The target was the transposase InsE of insertion sequence IS3A.

Target sequence: MTKTVSTSKKPRKQHSPEFRSEALKLAERIGVTAAARELSLYESQLYNWRSKQQNQQTSSERELEMSTEIARLKRQLAERDEELAILQKAATYFAKRLK

Starting binder: SAREVRATFRGLMRQLRAAKRLSREAERASAANKARDIHNFRTALRTLKRDIDDPIAMLYRVARGLGLEEELEAILNGQ

This is the structural model for those sequences.
Amino acid sequence: MTKTVSTSKKPRKQHSPEFRSEALKLAERIGVTAAARELSLYESQLYNWRSKQQNQQTSSERELEMSTEIARLKRQLAERDEELAILQKAATYFAKRLK
Amino acid sequence: SAREVRATFRGLMRQLRAAKRLSREAERASAANKARDIHNFRTALRTLKRDIDDPIAMLYRVARGLGLEEELEAILNGQ
Repeated sequence: MTKTVSTSKKPRKQHSPEFRSEALKLAERIGVTAAARELSLYESQLYNWRSKQQNQQTSSERELEMSTEIARLKRQLAERDEELAILQKAATYFAKRLK
Repeated sequence: SAREVRATFRGLMRQLRAAKRLSREAERASAANKARDIHNFRTALRTLKRDIDDPIAMLYRVARGLGLEEELEAILNGQ
């Protein structure tokens, strides 16, 4: 992805999520200071975007962990429900024999 | 004795009803996706797993009193 970059700072403009993601990838490769210079951004913008990305990844990781655990517990519940159905079937059979 | 078999069967039915209530509670807890609700789900499921053992023992006692142990084992083995 190539974008023409001025060395002077420019008036604030809105940055797409895609642009912010690419800017952080560049900062990871060449450092925040160099990336800010190349993209005509303030370093504070990149640090802020990095912080938000890290918080979002951590939150997304927790949500995935919770979803995975819920799925595991649901499988265990389904197994217990199958056992209960079998036990109920046996109880129903014996109820007919007891009158 | 027939009285003992019927008493055991009534106990069995109470335990099965309680286990079904726990299953419904676990299912309700499973609808949430917050840490507290996961803890409640684990707790309900653990209680449910523990409480299935008593109904199984009661089924064997009823089956012995009725002469139906082979039939019970067939049912429990998914036959």

All structures and effects on binding described here were computed rather than measured.

## Round 1

The starting binder, the initial reference, had no reliable predicted pose, so its contacts were unknown. It received tyrosine in place of Ala19 (helix 1) and arginine in place of Lys34 (helix 2). With these replacements, predicted binding was weaker than for the reference. The pose remained uncertain, offering no explanation.

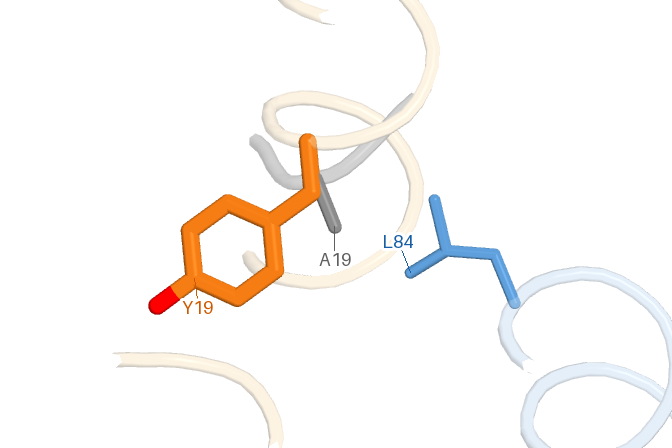
Tyrosine in place of Ala19 near target Leu84, with the old side chain gray, the new one orange and the target blue. Dashes in these pictures mark polar contacts in a single prediction; some don't hold up in repeat predictions, and the text doesn't count them.

## Round 2

Methionine was introduced in place of both Arg42 (helix 2) and Leu76 (helix 3). In prediction, the pair was a setback. It removed a positive charge, but without a credible pose no lost contact could be identified.

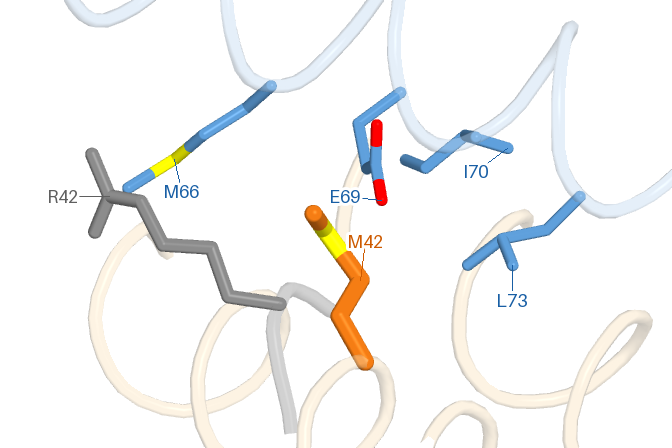
Methionine in place of Arg42, with target Met66, Glu69, Ile70 and Leu73.

## Round 3

The binder received histidine in place of loop residue Ser30 and proline in place of Lys49 (helix 2). These replacements were predicted to be detrimental to binding. Placement stayed uncertain; proline, which lacks a backbone amide hydrogen, may have disturbed the helix.

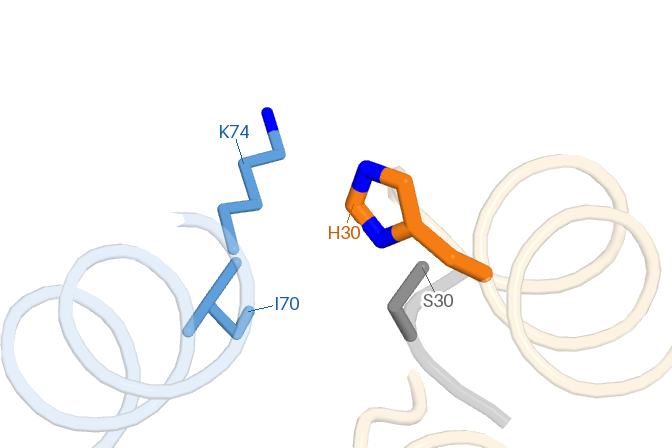
Histidine in place of Ser30, with target Ile70 and Lys74.

## Round 4

Helix 2 took serine in place of Lys34 and proline in place of Leu59. Modelled binding was weaker than for the reference, again without a dependable pose. Both new residues favor helices less than the originals, a possible cause.

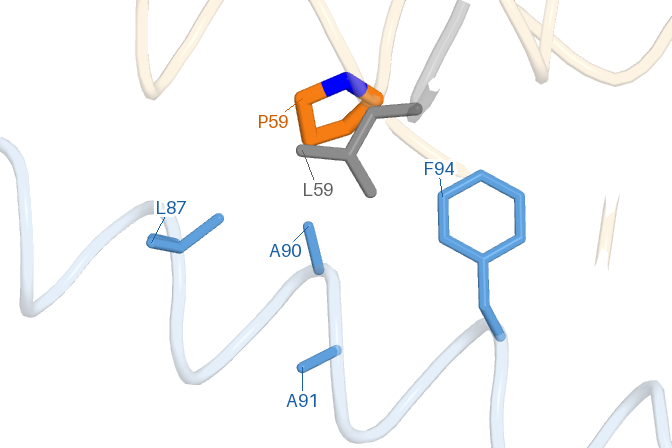
Proline in place of Leu59, with target Leu87, Ala90, Ala91 and Phe94.

## Round 5

This round combined threonine in place of Ser30 in the loop with tyrosine in place of Leu45 in helix 2. The computed result was a setback. No trustworthy complex emerged to show how the larger side chains were accommodated.

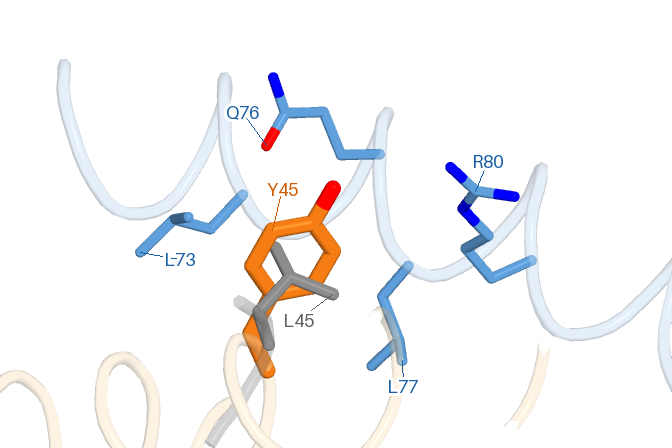
Tyrosine in place of Leu45, with target Leu73, Gln76, Leu77 and Arg80.

## Round 6

Two aliphatic residues became aromatic, with tryptophan in place of Leu16 (helix 1) and tyrosine in place of Ile38 (helix 2). The pair was predicted to impair binding. The rings may have been too bulky, although the unresolved pose left this untested.

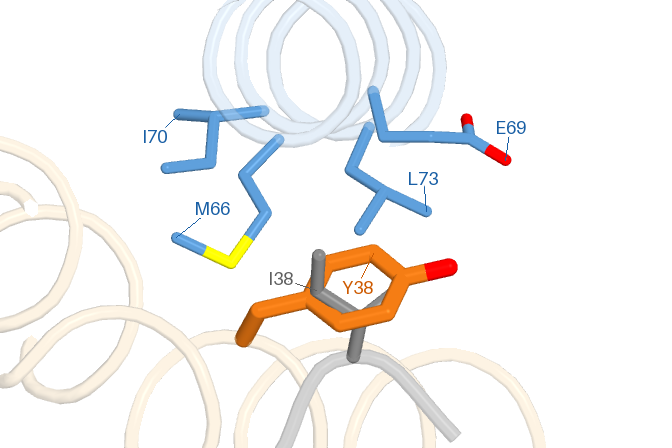
Tyrosine in place of Ile38, with target Met66, Glu69, Ile70 and Leu73.

## Round 7

Helix 1 received lysine in place of Arg6 and, again, tyrosine in place of Ala19. Predicted binding fell below that of the reference, and the pose stayed undefined. Both variants carrying Tyr19 had thus lost ground, though neither isolated it.

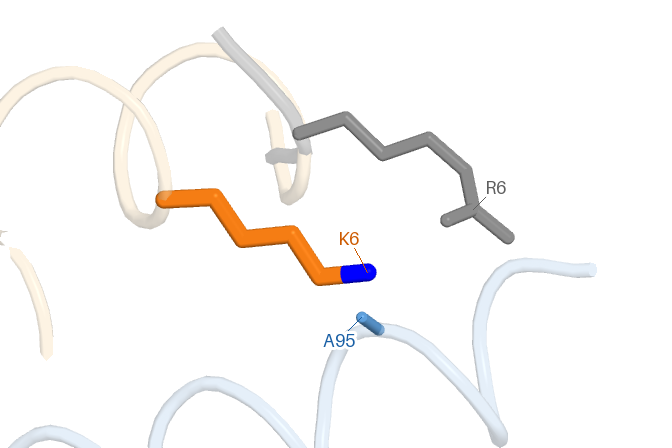
Lysine in place of Arg6, with target Ala95.

## Round 8

The replacements were isoleucine in place of Lys20 (helix 1) and tyrosine in place of Arg42 (helix 2). Together they were a predicted setback. Two positive charges were lost, but no firm pose linked that loss to the outcome.

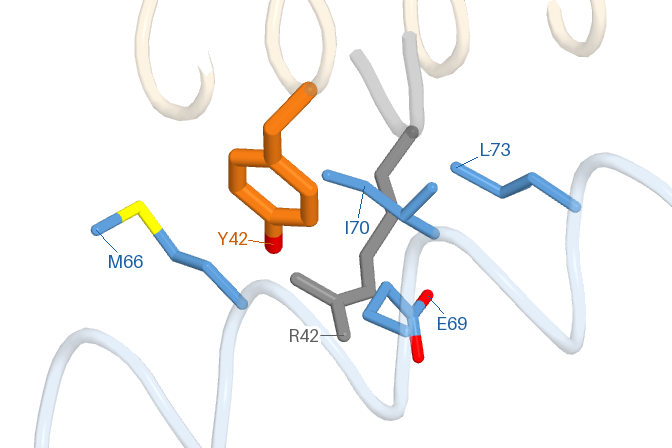
Tyrosine in place of Arg42, with target Met66, Glu69, Ile70 and Leu73.

## Round 9

Helix 2 received arginine in place of both Ala31 and Asn40, neither of which had known contacts. The pair was predicted to benefit binding, and this variant became the reference. A credible pose now appeared, yet neither arginine touched the target consistently, so their contacts did not explain the gain.

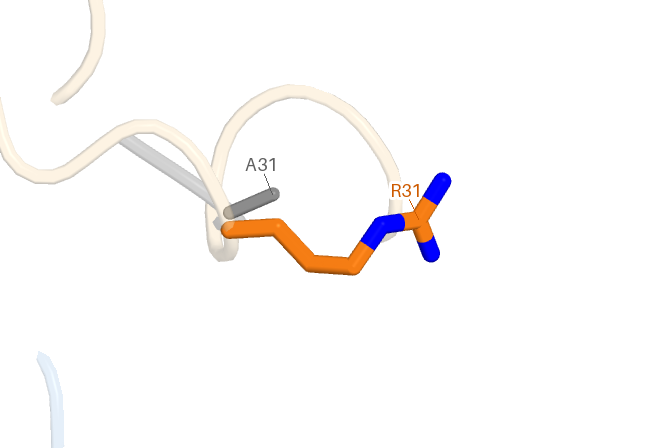
Arginine in place of Ala31, with no target residue close enough to draw.

## Round 10

The binder received isoleucine in place of Phe9 (helix 1) and methionine in place of Leu45 (helix 2). Phe9 had rested against target Ala91, Phe94, Ala95 and Leu98, and Leu45 against target Leu73, Gln76 and Leu77. Predicted binding was far stronger than for the reference, and both replacements were carried forward.

Met45 kept the same partners, whereas Ile9 lay against target Leu87 and Gln88. Binder Leu12 gained target Leu84, and binder Leu16 moved from target Leu87 to Arg80 and Asp81. Binder Ala19 left target Leu84, and binder Ser23 lost its hydrogen bond to target Asp81. Helix 1 had apparently slid into a better register, though neither replacement could be credited alone.

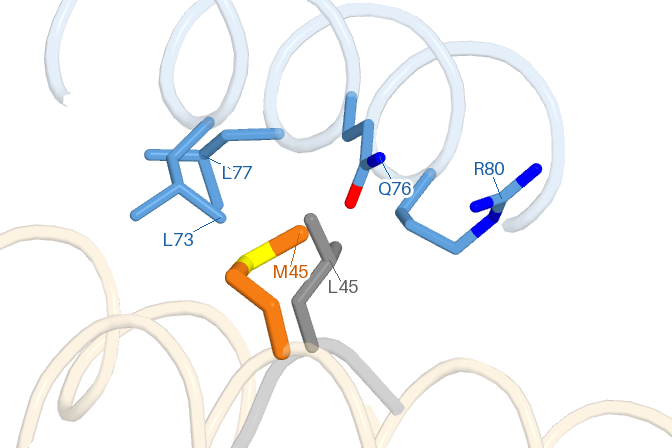
Methionine in place of Leu45, with target Leu73, Gln76, Leu77 and Arg80.

## Round 11

This round tested glutamate in place of Leu12 (helix 1), which packed against target Leu84, and leucine in place of Lys49 (helix 2), which grazed target Arg80. The prediction was a major setback, with no reliable pose. A charge beside the nonpolar Leu84 was plausibly costly.

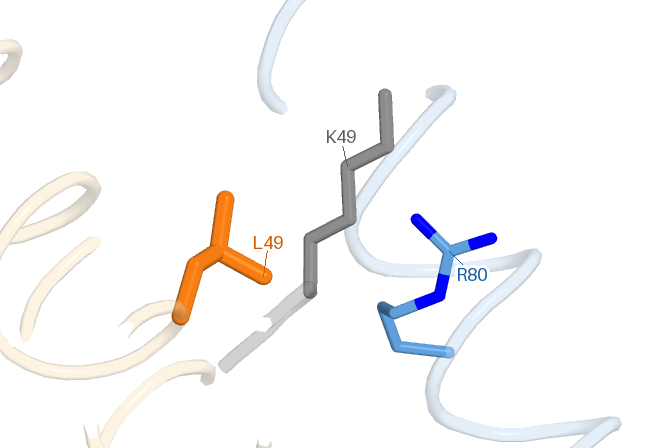
Leucine in place of Lys49, with target Arg80.

## Round 12

Helix 2 took leucine in place of Phe41 and asparagine in place of Arg42. Phe41 had covered target Leu73, Lys74 and Leu77. Arg42 had contacted target Leu73 and formed a salt bridge with Glu69, despite the nearby positive Arg72. The pair was predicted to be highly detrimental, and the pose became uncertain. The smaller side chains probably sacrificed both packing and charge pairing.

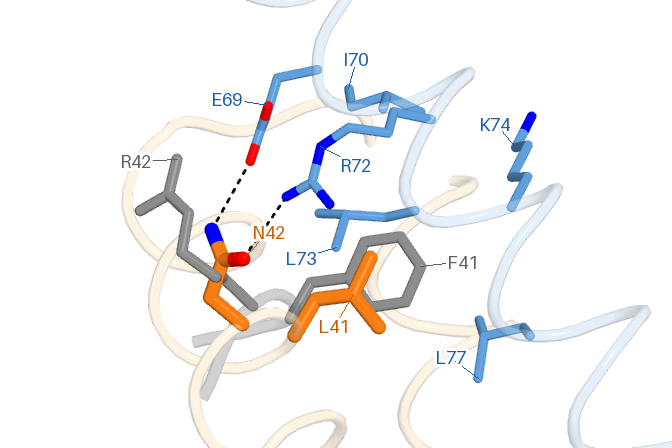
Leucine in place of Phe41 and asparagine in place of Arg42, with target Glu69, Ile70, Arg72, Leu73, Lys74 and Leu77.

## Round 13

Helix 1 received proline in place of Lys20 and serine in place of Glu27. Lys20 had touched target Leu77 and paired with Asp81, while Glu27 had paired with target Lys74. Modelled binding was much weaker than for the reference, and no dependable pose survived. Neither new residue could form a salt bridge, and proline may also have bent the helix.

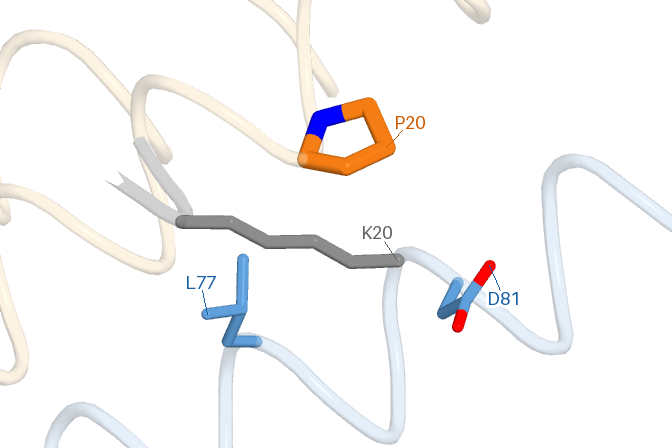
Proline in place of Lys20, with target Leu77 and Asp81.

## Round 14

Also in helix 1, alanine in place of Arg6 accompanied arginine in place of Ala26. Arg6 had brushed target Ala91 and Ala95, and Ala26 had sat against target Ile70. The computed outcome was a large setback, leaving the pose undefined. Arginine may not have fitted the space that alanine occupied.

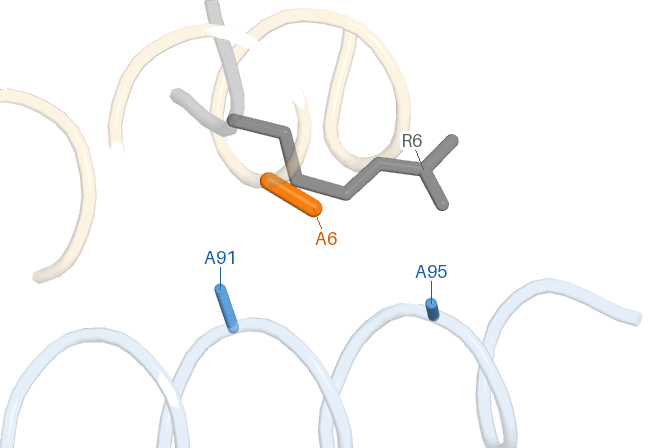
Alanine in place of Arg6, with target Ala91 and Ala95.

## Round 15

The binder received glutamine in place of Arg31 (helix 2) and aspartate in place of Glu71 (helix 3). In the current reference, Arg31 formed a hydrogen bond with target Ser59 and a salt bridge with Glu63, while Glu71 lay against target Tyr93. The replacements were predicted to harm binding severely.

Gln31 only skimmed target Ser59, Glu63 and Met66. Asp71 kept its contact with Tyr93 and added a hydrogen bond to it. Binder Leu68 gained target Arg97, but binder Leu66 lost target Phe94. The missing salt bridge and lost packing probably outweighed these gains.

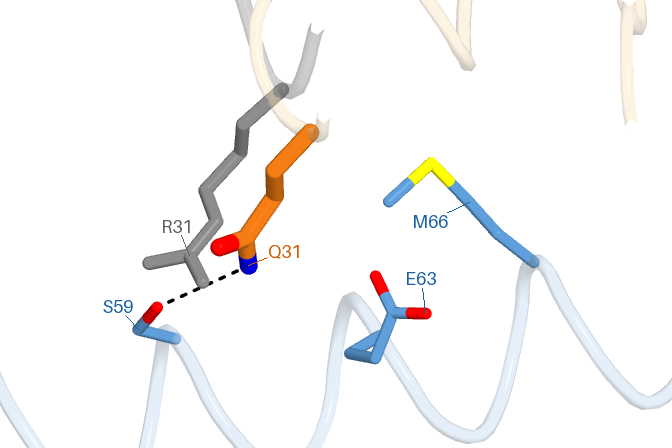
Glutamine in place of Arg31, with target Ser59, Glu63 and Met66.

## Round 16

Two charges were reversed, with lysine in place of Glu27 (helix 1) and aspartate in place of Lys34 (helix 2). Glu27 had paired with target Lys74, and Lys34 had leaned on target Met66. Predicted binding was far weaker than for the reference.

Lys27 instead reached target Leu77 and paired with Asp81, while Asp34 made no lasting contact. Binder Val5 gained target Leu98, and binder Ile9 left target Leu87 for Phe94 and Ala95. Binder Leu12 and Leu16 lost target Leu84 and Arg80, respectively. Helix 1 seemed to have slipped back toward its earlier register, perhaps because Lys74 repelled the new lysine.

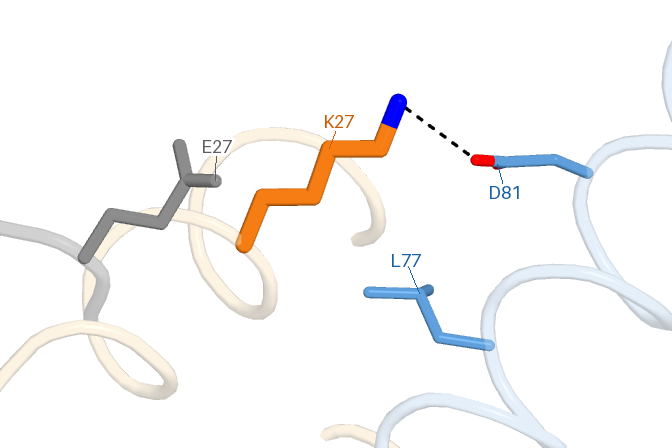
Lysine in place of Glu27, with target Leu77 and Asp81.

## Round 17

This round paired aspartate in place of Ser23 (helix 1) with leucine in place of Ala35 (helix 2). Ser23 had lightly touched target Lys74 and Leu77, and Ala35 target Met66. The prediction was a severe setback, without a credible pose. Those marginal contacts explained little, although crowding or a partly buried charge was possible.

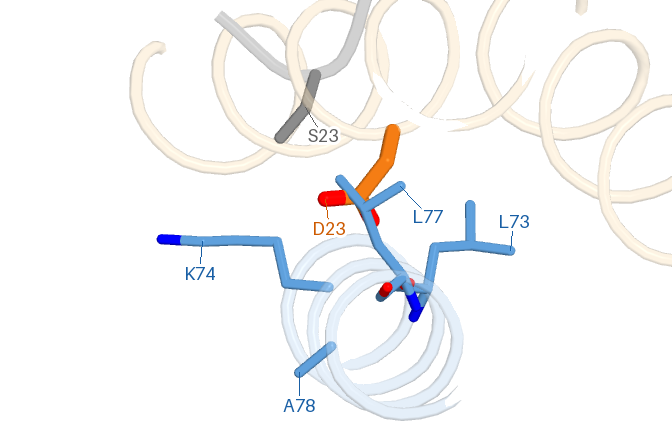
Aspartate in place of Ser23, with target Leu73, Lys74, Leu77 and Ala78.

## Round 18

The binder received phenylalanine in place of both Ile9 (helix 1) and Pro55 (helix 2). Ile9 had contacted target Leu87 and Gln88, while Pro55 had scarcely reached Leu87. The pair was predicted to benefit binding and was retained.

The restored Phe9 kept both partners and added target Leu84 and Ala91, and Phe55 covered target Leu87 and Ala91. Binder Ala2 and Val5 gained target Ala95 and Ala91, respectively. Against this, binder Ile52 lost target Glu83 and Leu87, binder Leu59 lost target Ala90, and binder Lys49 approached the like charge of target Arg80. The two rings probably filled this nonpolar patch more completely. Since Phe9 returned without the earlier register, isoleucine was evidently not needed to hold the new one.

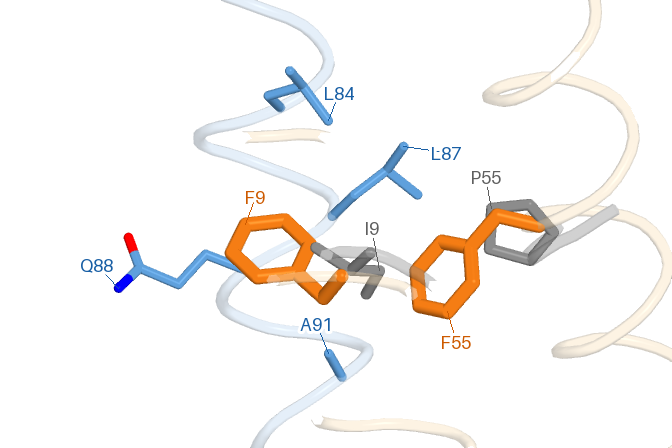
Phenylalanine in place of Ile9 and Pro55, with target Leu84, Leu87, Gln88 and Ala91.

## What the predictions favor

The round 18 design was the best overall, with a confidently modelled interface and far better predicted binding than the start. It differed from the starting binder at Arg31, Arg40, Met45 and Phe55.

Final binder: SAREVRATFRGLMRQLRAAKRLSREAERASRANKARDIHRFRTAMRTLKRDIDDFIAMLYRVARGLGLEEELEAILNGQ

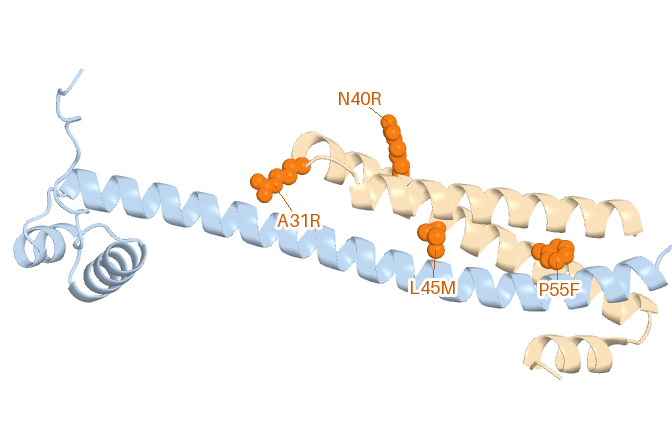
The final complex, with the target pale blue, the binder pale orange and side chains differing from the start as orange spheres.

The predictions favor nonpolar cover along the target's helix. Binder Ile38, Phe41 and Met45 covered the stretch from target Met66 to Leu77. Aromatic rings at binder positions 9 and 55, with Leu12 and Leu16, covered target Leu84, Leu87 and Ala91, and binder Val62, Leu66, Leu68 and Leu72 surrounded target Phe94. Complementary charges flanked this surface: binder Arg31, Arg42, Glu27 and Lys20 paired with target Glu63, Glu69, Lys74 and Asp81, respectively.

Because replacements came in pairs, individual preferences remain inferences. The models argue against removing or reversing those charges, putting a charge at binder position 12, shrinking Phe41, enlarging the small residues at 23, 26 and 35, and introducing proline into the helices.